Nanobody design against a Pseudomonas stress-response A/B barrel protein

The target was a stress-response A/B barrel domain-containing protein from Pseudomonas, possibly just one domain of the full protein. The site combined a helical stretch with a neighbouring strand and nearby loop residues. The binder was a 125-residue nanobody. All structures and effects on binding came from computational prediction, not from measurement.

Target sequence: MSVHSVIIVWLKEPTNEEHIARLTRACESLRDIPGVREVRFGPRAELDRVSPADDTFDFGTIVTFDSLQAARDYGPHPIHQQAAQVNLQLVERFHSFYFET

Starting nanobody: EVQLVESGGGLVEAGGSLRLSCVASGLTDSILFMAWFRQVPGQEREFVSHILLYLGLTYYADSVKGRFTISRDNAKNAMYLQMNELKPDDTAVYYCAAMLSSDRPLFKPEGYDFWGQGTQVTVSS

In silico complex, binder last:
């Protein structure tokens, strides 16, 4: 069983290259957290008009964990807390979801 | 279905300190952020500070960084704003607010679902 965290963000300054670089580095750091199997992230994909899909957000992150317990341990982990603080500096709003496979 | 009650406002001399409190009751398990806003008559409510309750992470408006500290007491469902080095420009009604939904603007009044009645802070020169 795998657990996935999905974070969708709207950035304060979506064209600010320095902000994107900081966000990217924060996402990369999450790979160092025990129990994290995979981290994927990037800007909103530009698709043909798909009217039910939200196309207003700027950036997405998905973190895959080995177990539900690994996902629970992730929240308070110091690396995650540092990355979350970077997010709070840069984002206007966000959505966060967890699901399992 | 969330109620917020502020306290701790008052009159203080410039350079002084005050501590505001906000107690949340009702369906508080769903609260994502708690925040302080302030308002001078004739102006829009201005963001002061918020705390993400899940992780205890805080953010401050530039005008109050280094002087104000937001904190919480999980056992009491309470949030505090310690205001130091107060200036006449800090004079306002201070509002406690709570956000339940993560997809709303974090720094605008429109993002917050529940509001307290406000507490007056007056800083004399």
């Amino acid at each position: 069983m795998s657990v996935h965290s999905v974070i969708i963000v709207w950035l304060k300054e979506p064209t600010n290259e320095e902000h994107i670089a900081r966000l990217t580095r924060a996402c990369e750091s999450l790979r160092d957290i025990p129990g994290v199997r995979e981290v994927r992230f990037g800007p909103r994909a530009e698709l043909d008009r798909v009217s039910p899909a939200d196309d207003t957000f700027d950036f997405g992150t998905i973190v895959t964990f080995d177990s539900l317990q690994a996902a629970r341990d992730y929240g308070p982990h110091p690396i995650h807390q540092q990355a979350a603080q970077v997010n709070l500096q840069l984002v206007e709003r966000f959505h966060s979801f967890y699901f399992e496979t | 279905e969330v109620q917020l009650v502020e306290s701790g406002g008052g009159l203080v001399e410039a350079g002084g300190s005050l501590r505001l409190s906000c107690v949340a009751s009702g369906l508080t398990d769903s609260i994502l952020f708690m925040a302080w806003f302030r308002q001078v008559p004739g102006q829009e409510r201005e963001f002061v500070s918020h705390i993400l309750l899940y992780l205890g992470l805080t953010y401050y408006a530039d005008s109050v960084k280094g002087r104000f500290t937001i904190s919480r007491d999980n056992a009491k469902n309470a949030m505090y704003l310690q205001m130091n080095e107060l200036k006449p420009d800090d004079t306002a009604v201070y509002y406690c607010a709570a956000m339940l939904s993560s997809d709303r603007p974090l720094f605008k009044p429109e993002g917050y679902d529940f509001w307290g009645q406000g507490t007056q802070v007056t800083v004399s020169s």

Numbering ran sequentially along each chain, with no antibody scheme. In the starting model, the binder's CDR3 lay along the target strand from Glu92 to His95, and CDR2 faced the helical region from Gly75 to Gln89. The starting design served as the initial running best, and each variant was made from the running best and compared with it.

The first mutation was F33L in CDR1, where the binder's Phe33 rested against target Leu88 and Phe94. Introduced into the binder, it gave a far weaker predicted affinity. No reliable pose emerged, and the mutation was dropped. Leucine is also hydrophobic, but it probably lacked the reach and flat face needed to cover both target residues.

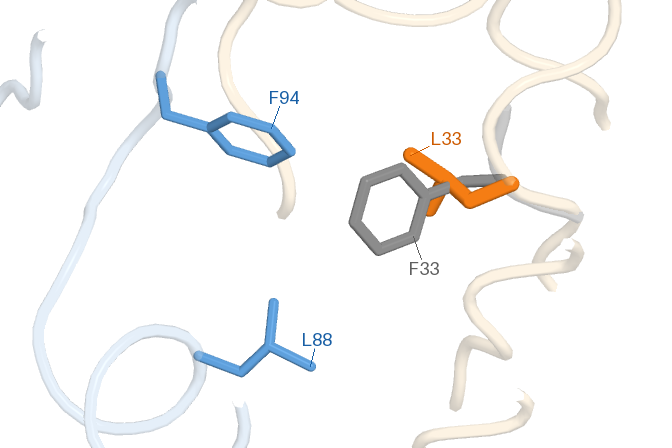
F33L laid onto the earlier pose by target Leu88 and Phe94, with the old side chain gray, the new one orange and target residues blue. Dashes in these pictures mark polar contacts in a single prediction; the text counts only contacts that most of the models share.

R104K changed a CDR3 arginine that only grazed target Glu92 and Arg93. The variant was predicted to bind about equally well, and the running best kept Arg104. Lysine made the same marginal contacts, presumably because it preserved a long, flexible, positively charged side chain.

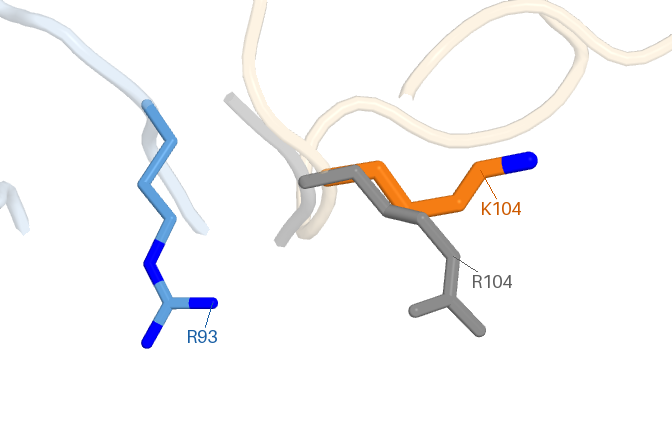
R104K beside target Arg93.

S102D replaced a CDR3 serine that lay against target Phe94 and hydrogen bonded to it through both side chain and backbone. Predicted affinity showed a large improvement, and this variant became the running best. Asp102 gave up those hydrogen bonds but packed against Phe94 and His95, and it hydrogen bonded to His95 and to both the side chain and backbone of Ser96. The binder's Asp103 traded a backbone hydrogen bond to target Arg93 for a salt bridge, and its Phe107 gained contact with target Glu92. The carboxylate probably anchored the loop by accepting hydrogen bonds farther along the strand than serine could reach.

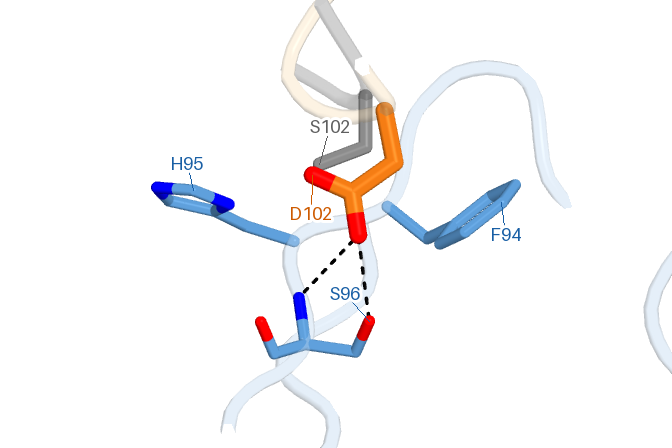
S102D with target Phe94, His95 and Ser96.

Y54T altered CDR2, where Tyr54 of the running best sat against target Gly75. The mutation lowered the predicted affinity and was not kept. Thr54 had no persistent contact with the target. Glycine leaves backbone exposed for a ring to lie on, and threonine was probably too short to get there.

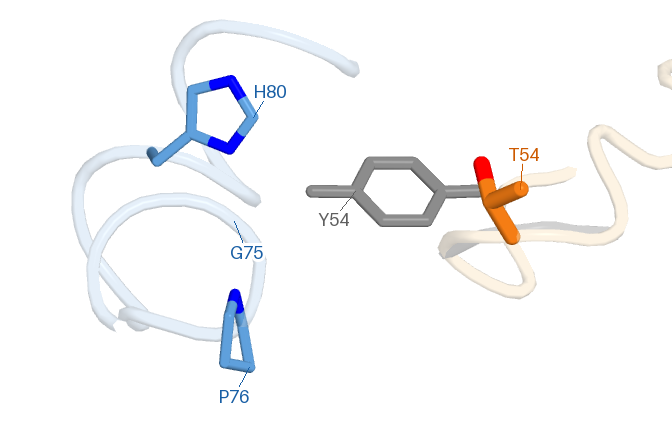
Y54T near target Gly75, Pro76 and His80.

Y54M put methionine in place of the same ring on target Gly75. This variant was expected to bind less well, so Tyr54 stayed. Met54 also failed to hold a contact, which suggested that length and hydrophobicity could not substitute for a rigid, flat surface.

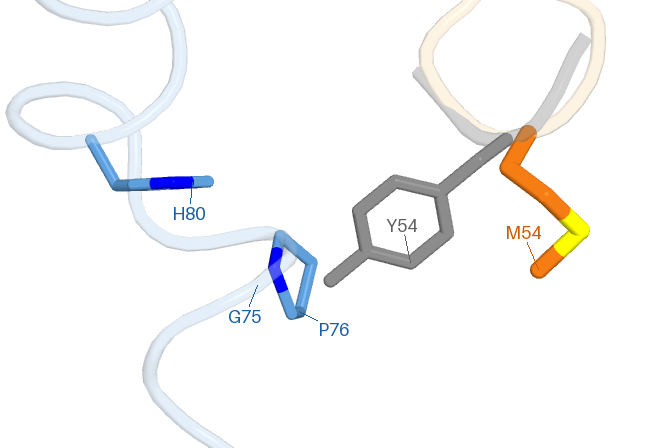
Y54M near target Gly75, Pro76 and His80.

R104A shortened the binder's Arg104, which now brushed target Glu92, Arg93 and Phe94. Computed affinity declined from the running best, and the mutation was set aside. Ala104 brushed the same residues, so the contacts did not explain the decline. Since lysine had been tolerated, a positive charge near target Glu92, or a long side chain supporting the loop, may have mattered.

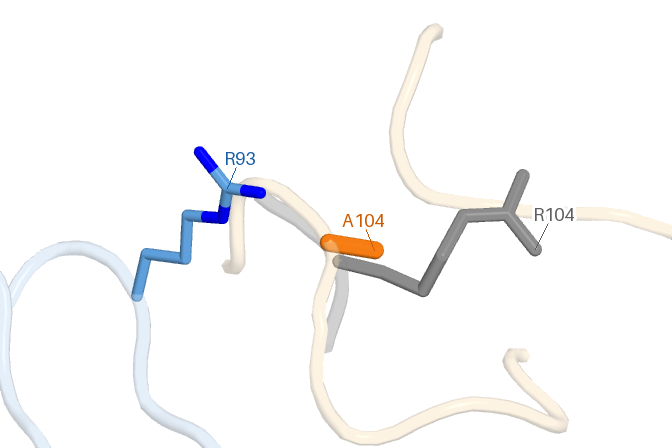
R104A beside target Arg93.

L106P replaced a CDR3 leucine that packed against target Glu92 and Phe94 and formed a backbone-to-backbone hydrogen bond with Glu92. With this mutation, the binder's predicted affinity was severely compromised, and Leu106 was retained. The model could not place the variant with confidence. Proline lacks an amide hydrogen and restricts the backbone, so it may have disturbed the pairing with the strand while also removing leucine's packing.

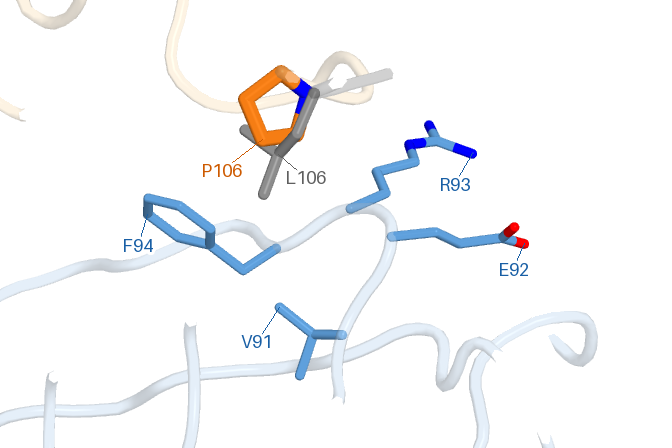
L106P laid onto the earlier pose by target Val91, Glu92, Arg93 and Phe94.

R104P returned to the arginine that lightly touched target Glu92, Arg93 and Phe94. The variant was predicted to bind far worse and was discarded. It had no dependable pose. The loss exceeded that with alanine, suggesting that proline also distorted the loop between the binder's contact residues Asp103 and Leu106.

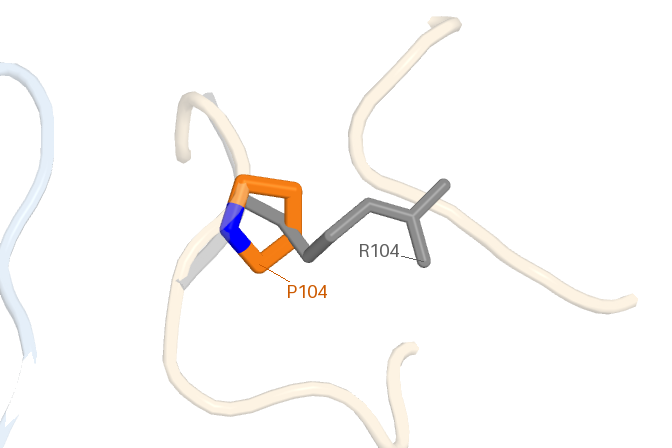
R104P laid onto the earlier pose, with no target residue close enough to be drawn.

D103V exchanged the CDR3 aspartate that formed a salt bridge with target Arg93 and lay against His95. Predicted affinity fell far below that of the running best, which kept Asp103. The binding mode became uncertain. Valine cannot pair with arginine, and it probably left a nonpolar group against a polar part of the strand.

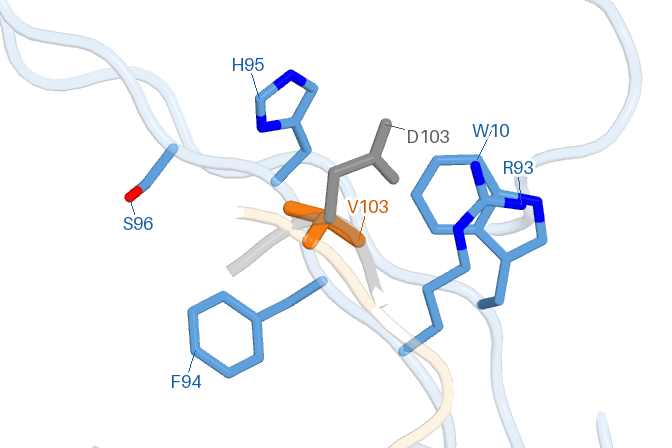
D103V laid onto the earlier pose by target Trp10, Arg93, Phe94, His95 and Ser96.

D102Y replaced the binder's Asp102, which packed against target Phe94 and His95 and hydrogen bonded to His95 and Ser96. Introducing it sharply reduced the modelled affinity, and it was not adopted. No convincing pose was found. Tyrosine was probably too bulky here, and its distant hydroxyl was unlikely to reproduce the carboxylate's hydrogen bonds.

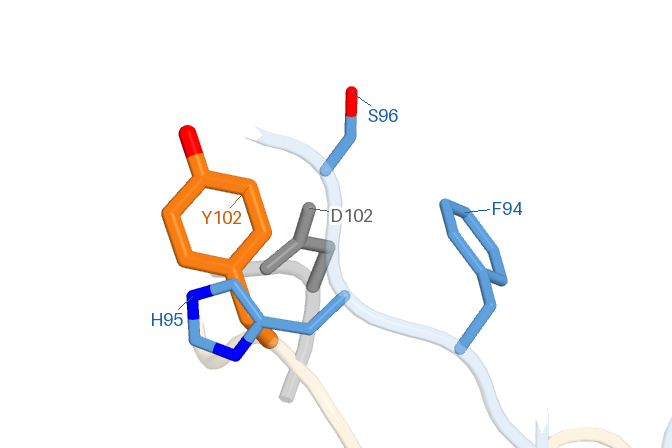
D102Y with target Phe94, His95 and Ser96.

Y54N swapped the ring resting on target Gly75 for a small polar amide. This variant was expected to bind far more weakly, and Tyr54 again stayed. Its placement on the target was unreliable. Loss of the ring could account for all the declines at this position, although the contacts did not show why asparagine fared worse than threonine or methionine.

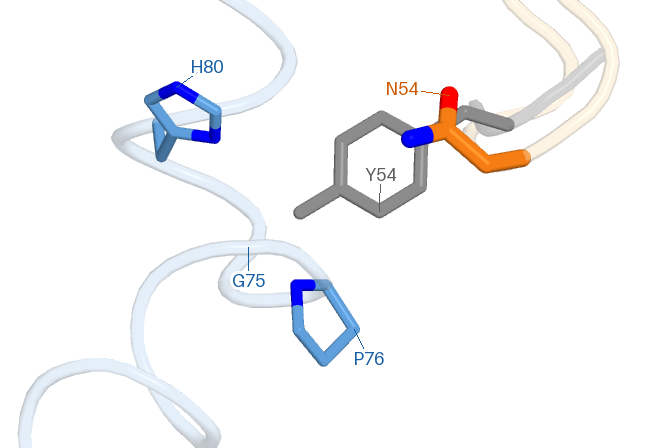
Y54N near target Gly75, Pro76 and His80.

D102T put threonine in place of the aspartate engaging target Phe94, His95 and Ser96. The prediction was a steep drop in affinity from the running best, so Asp102 remained. The complex could not be modelled with confidence. Serine, tyrosine and threonine had all done much worse than aspartate, which suggested that the site needed a compact carboxylate and that a hydroxyl was not enough.

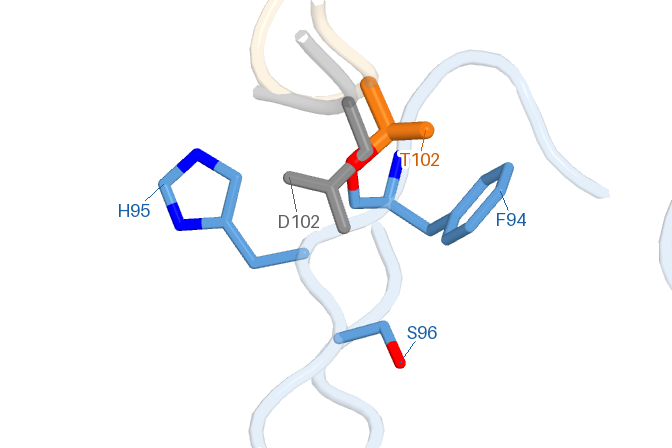
D102T with target Phe94, His95 and Ser96.

L106I substituted an isomer for the leucine lying against target Glu92 and Phe94. In the binder, it gave a much lower predicted affinity and was dropped. No trustworthy pose resulted. Isoleucine has the same size and an amide hydrogen, so shape was the likely cause: branching next to the backbone may have crowded the strand or misdirected the side chain.

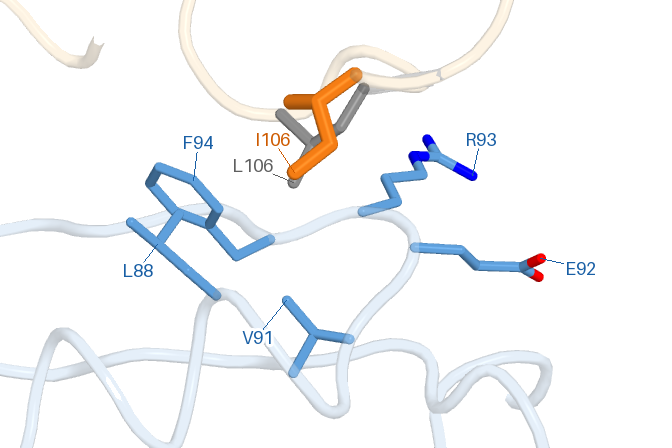
L106I laid onto the earlier pose by target Leu88, Val91, Glu92, Arg93 and Phe94.

L106V placed a smaller hydrophobic residue at that same contact with target Glu92 and Phe94. The variant was predicted to bind much less well and was not carried forward. Its pose was also uncertain. Valine branches at the same point as isoleucine and is shorter, so it probably could not match leucine's fit either.

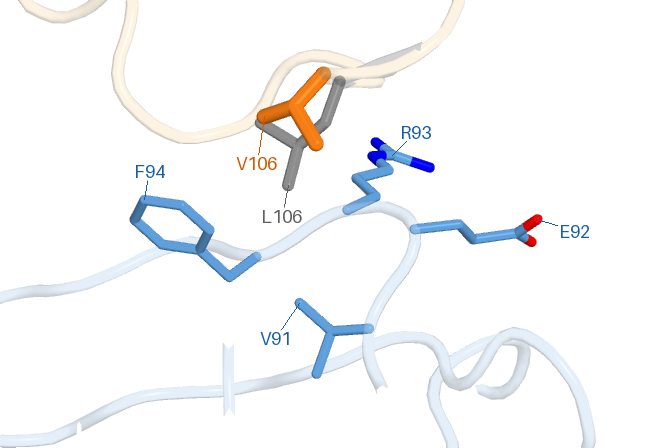
L106V laid onto the earlier pose by target Val91, Glu92, Arg93 and Phe94.

D103K reversed the charge of the aspartate that paired with target Arg93 and touched His95. Computed affinity showed a large decline, leaving the running best unchanged. The model settled on no credible pose. As with valine, loss of the salt bridge was the likely cause, and lysine may also have been repelled by Arg93.

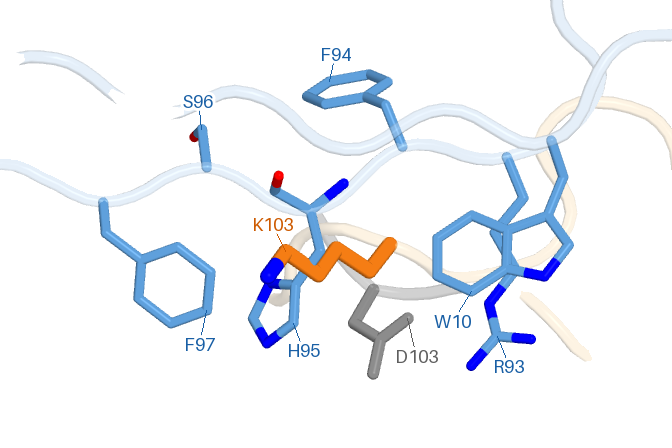
D103K laid onto the earlier pose by target Trp10, Arg93, Phe94, His95, Ser96 and Phe97.

L106Y brought an aromatic ring to the position where leucine met target Glu92 and Phe94. The mutation greatly weakened the predicted affinity, and Leu106 was kept. The variant could not be positioned reliably. Smaller, larger and equally sized replacements had now all lost heavily, pointing to a close fit to leucine's particular shape.

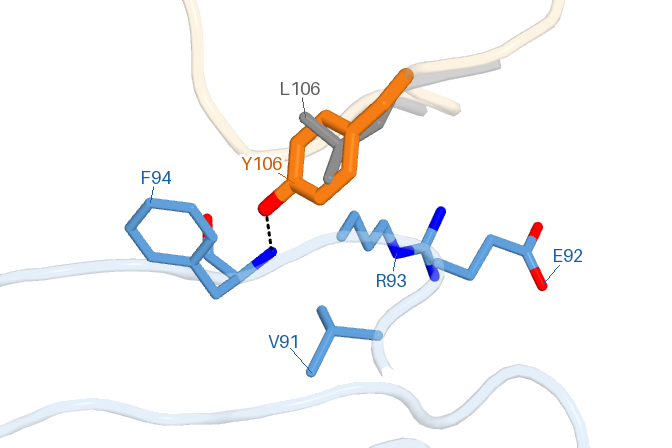
L106Y with target Val91, Glu92, Arg93 and Phe94.

F107R replaced the CDR3 phenylalanine that lay against target Lys12 and Glu92. The variant was predicted to bind better and became the running best. Arg107 hydrogen bonded to the backbone of target Leu88 and Val91, while the binder's Tyr59 gained a contact with Leu88 and its Leu57 lost one. Arginine can donate hydrogen bonds to exposed carbonyls where a helix ends, which phenylalanine cannot do. That gain apparently outweighed having a positive charge close to target Lys12.

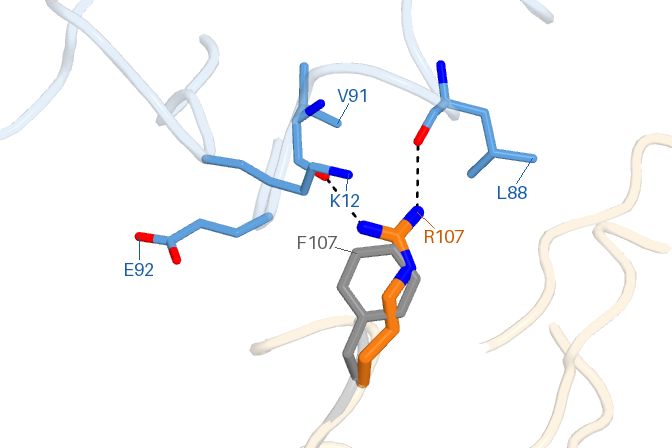
F107R with target Lys12, Leu88, Val91 and Glu92.

The best design overall was S102D/F107R. It had a confidently modelled interface and was predicted to bind far better than the starting nanobody.

Final sequence: EVQLVESGGGLVEAGGSLRLSCVASGLTDSILFMAWFRQVPGQEREFVSHILLYLGLTYYADSVKGRFTISRDNAKNAMYLQMNELKPDDTAVYYCAAMLSDDRPLRKPEGYDFWGQGTQVTVSS

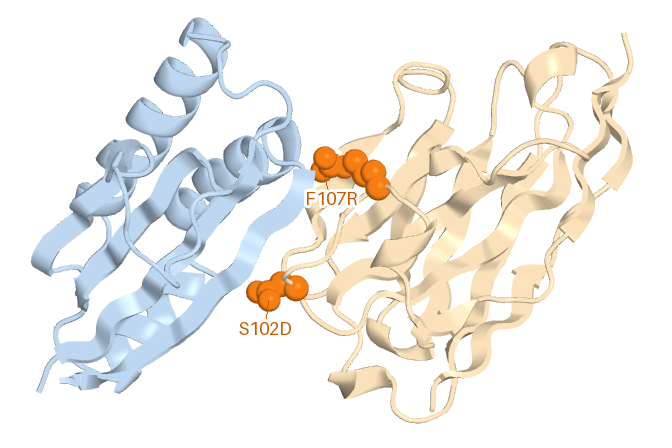
The whole final complex, with the target pale blue, the binder pale orange and the side chains changed by S102D/F107R as orange spheres.

The predictions favored a CDR3 that followed the target strand from Glu92 to Ser96, with backbone pairing from binder positions 103 and 106. They favored aspartate at 102 to hydrogen bond with target His95 and Ser96, aspartate at 103 to pair with target Arg93, and leucine at 106 against target Glu92 and Phe94. Position 107 did better with arginine reaching the target backbone at Leu88 and Val91. Position 104 made little contact but preferred a long basic residue, either arginine or lysine.

Outside CDR3, the predictions favored aromatic rings, with Phe33 on target Leu88 and Phe94 and Tyr54 on target Gly75. The binder's Leu55, Leu57, Thr58 and Tyr59 also met the helix, and Tyr59 hydrogen bonded to target Lys12, but these positions were never varied. The changes to avoid, according to the predictions, were removing either aspartate's carboxylate, putting proline at 104 or 106, trimming 104 to alanine, and giving up the ring at 33 or 54. Even an apparently conservative swap of Leu106 for isoleucine or valine carried a large predicted cost.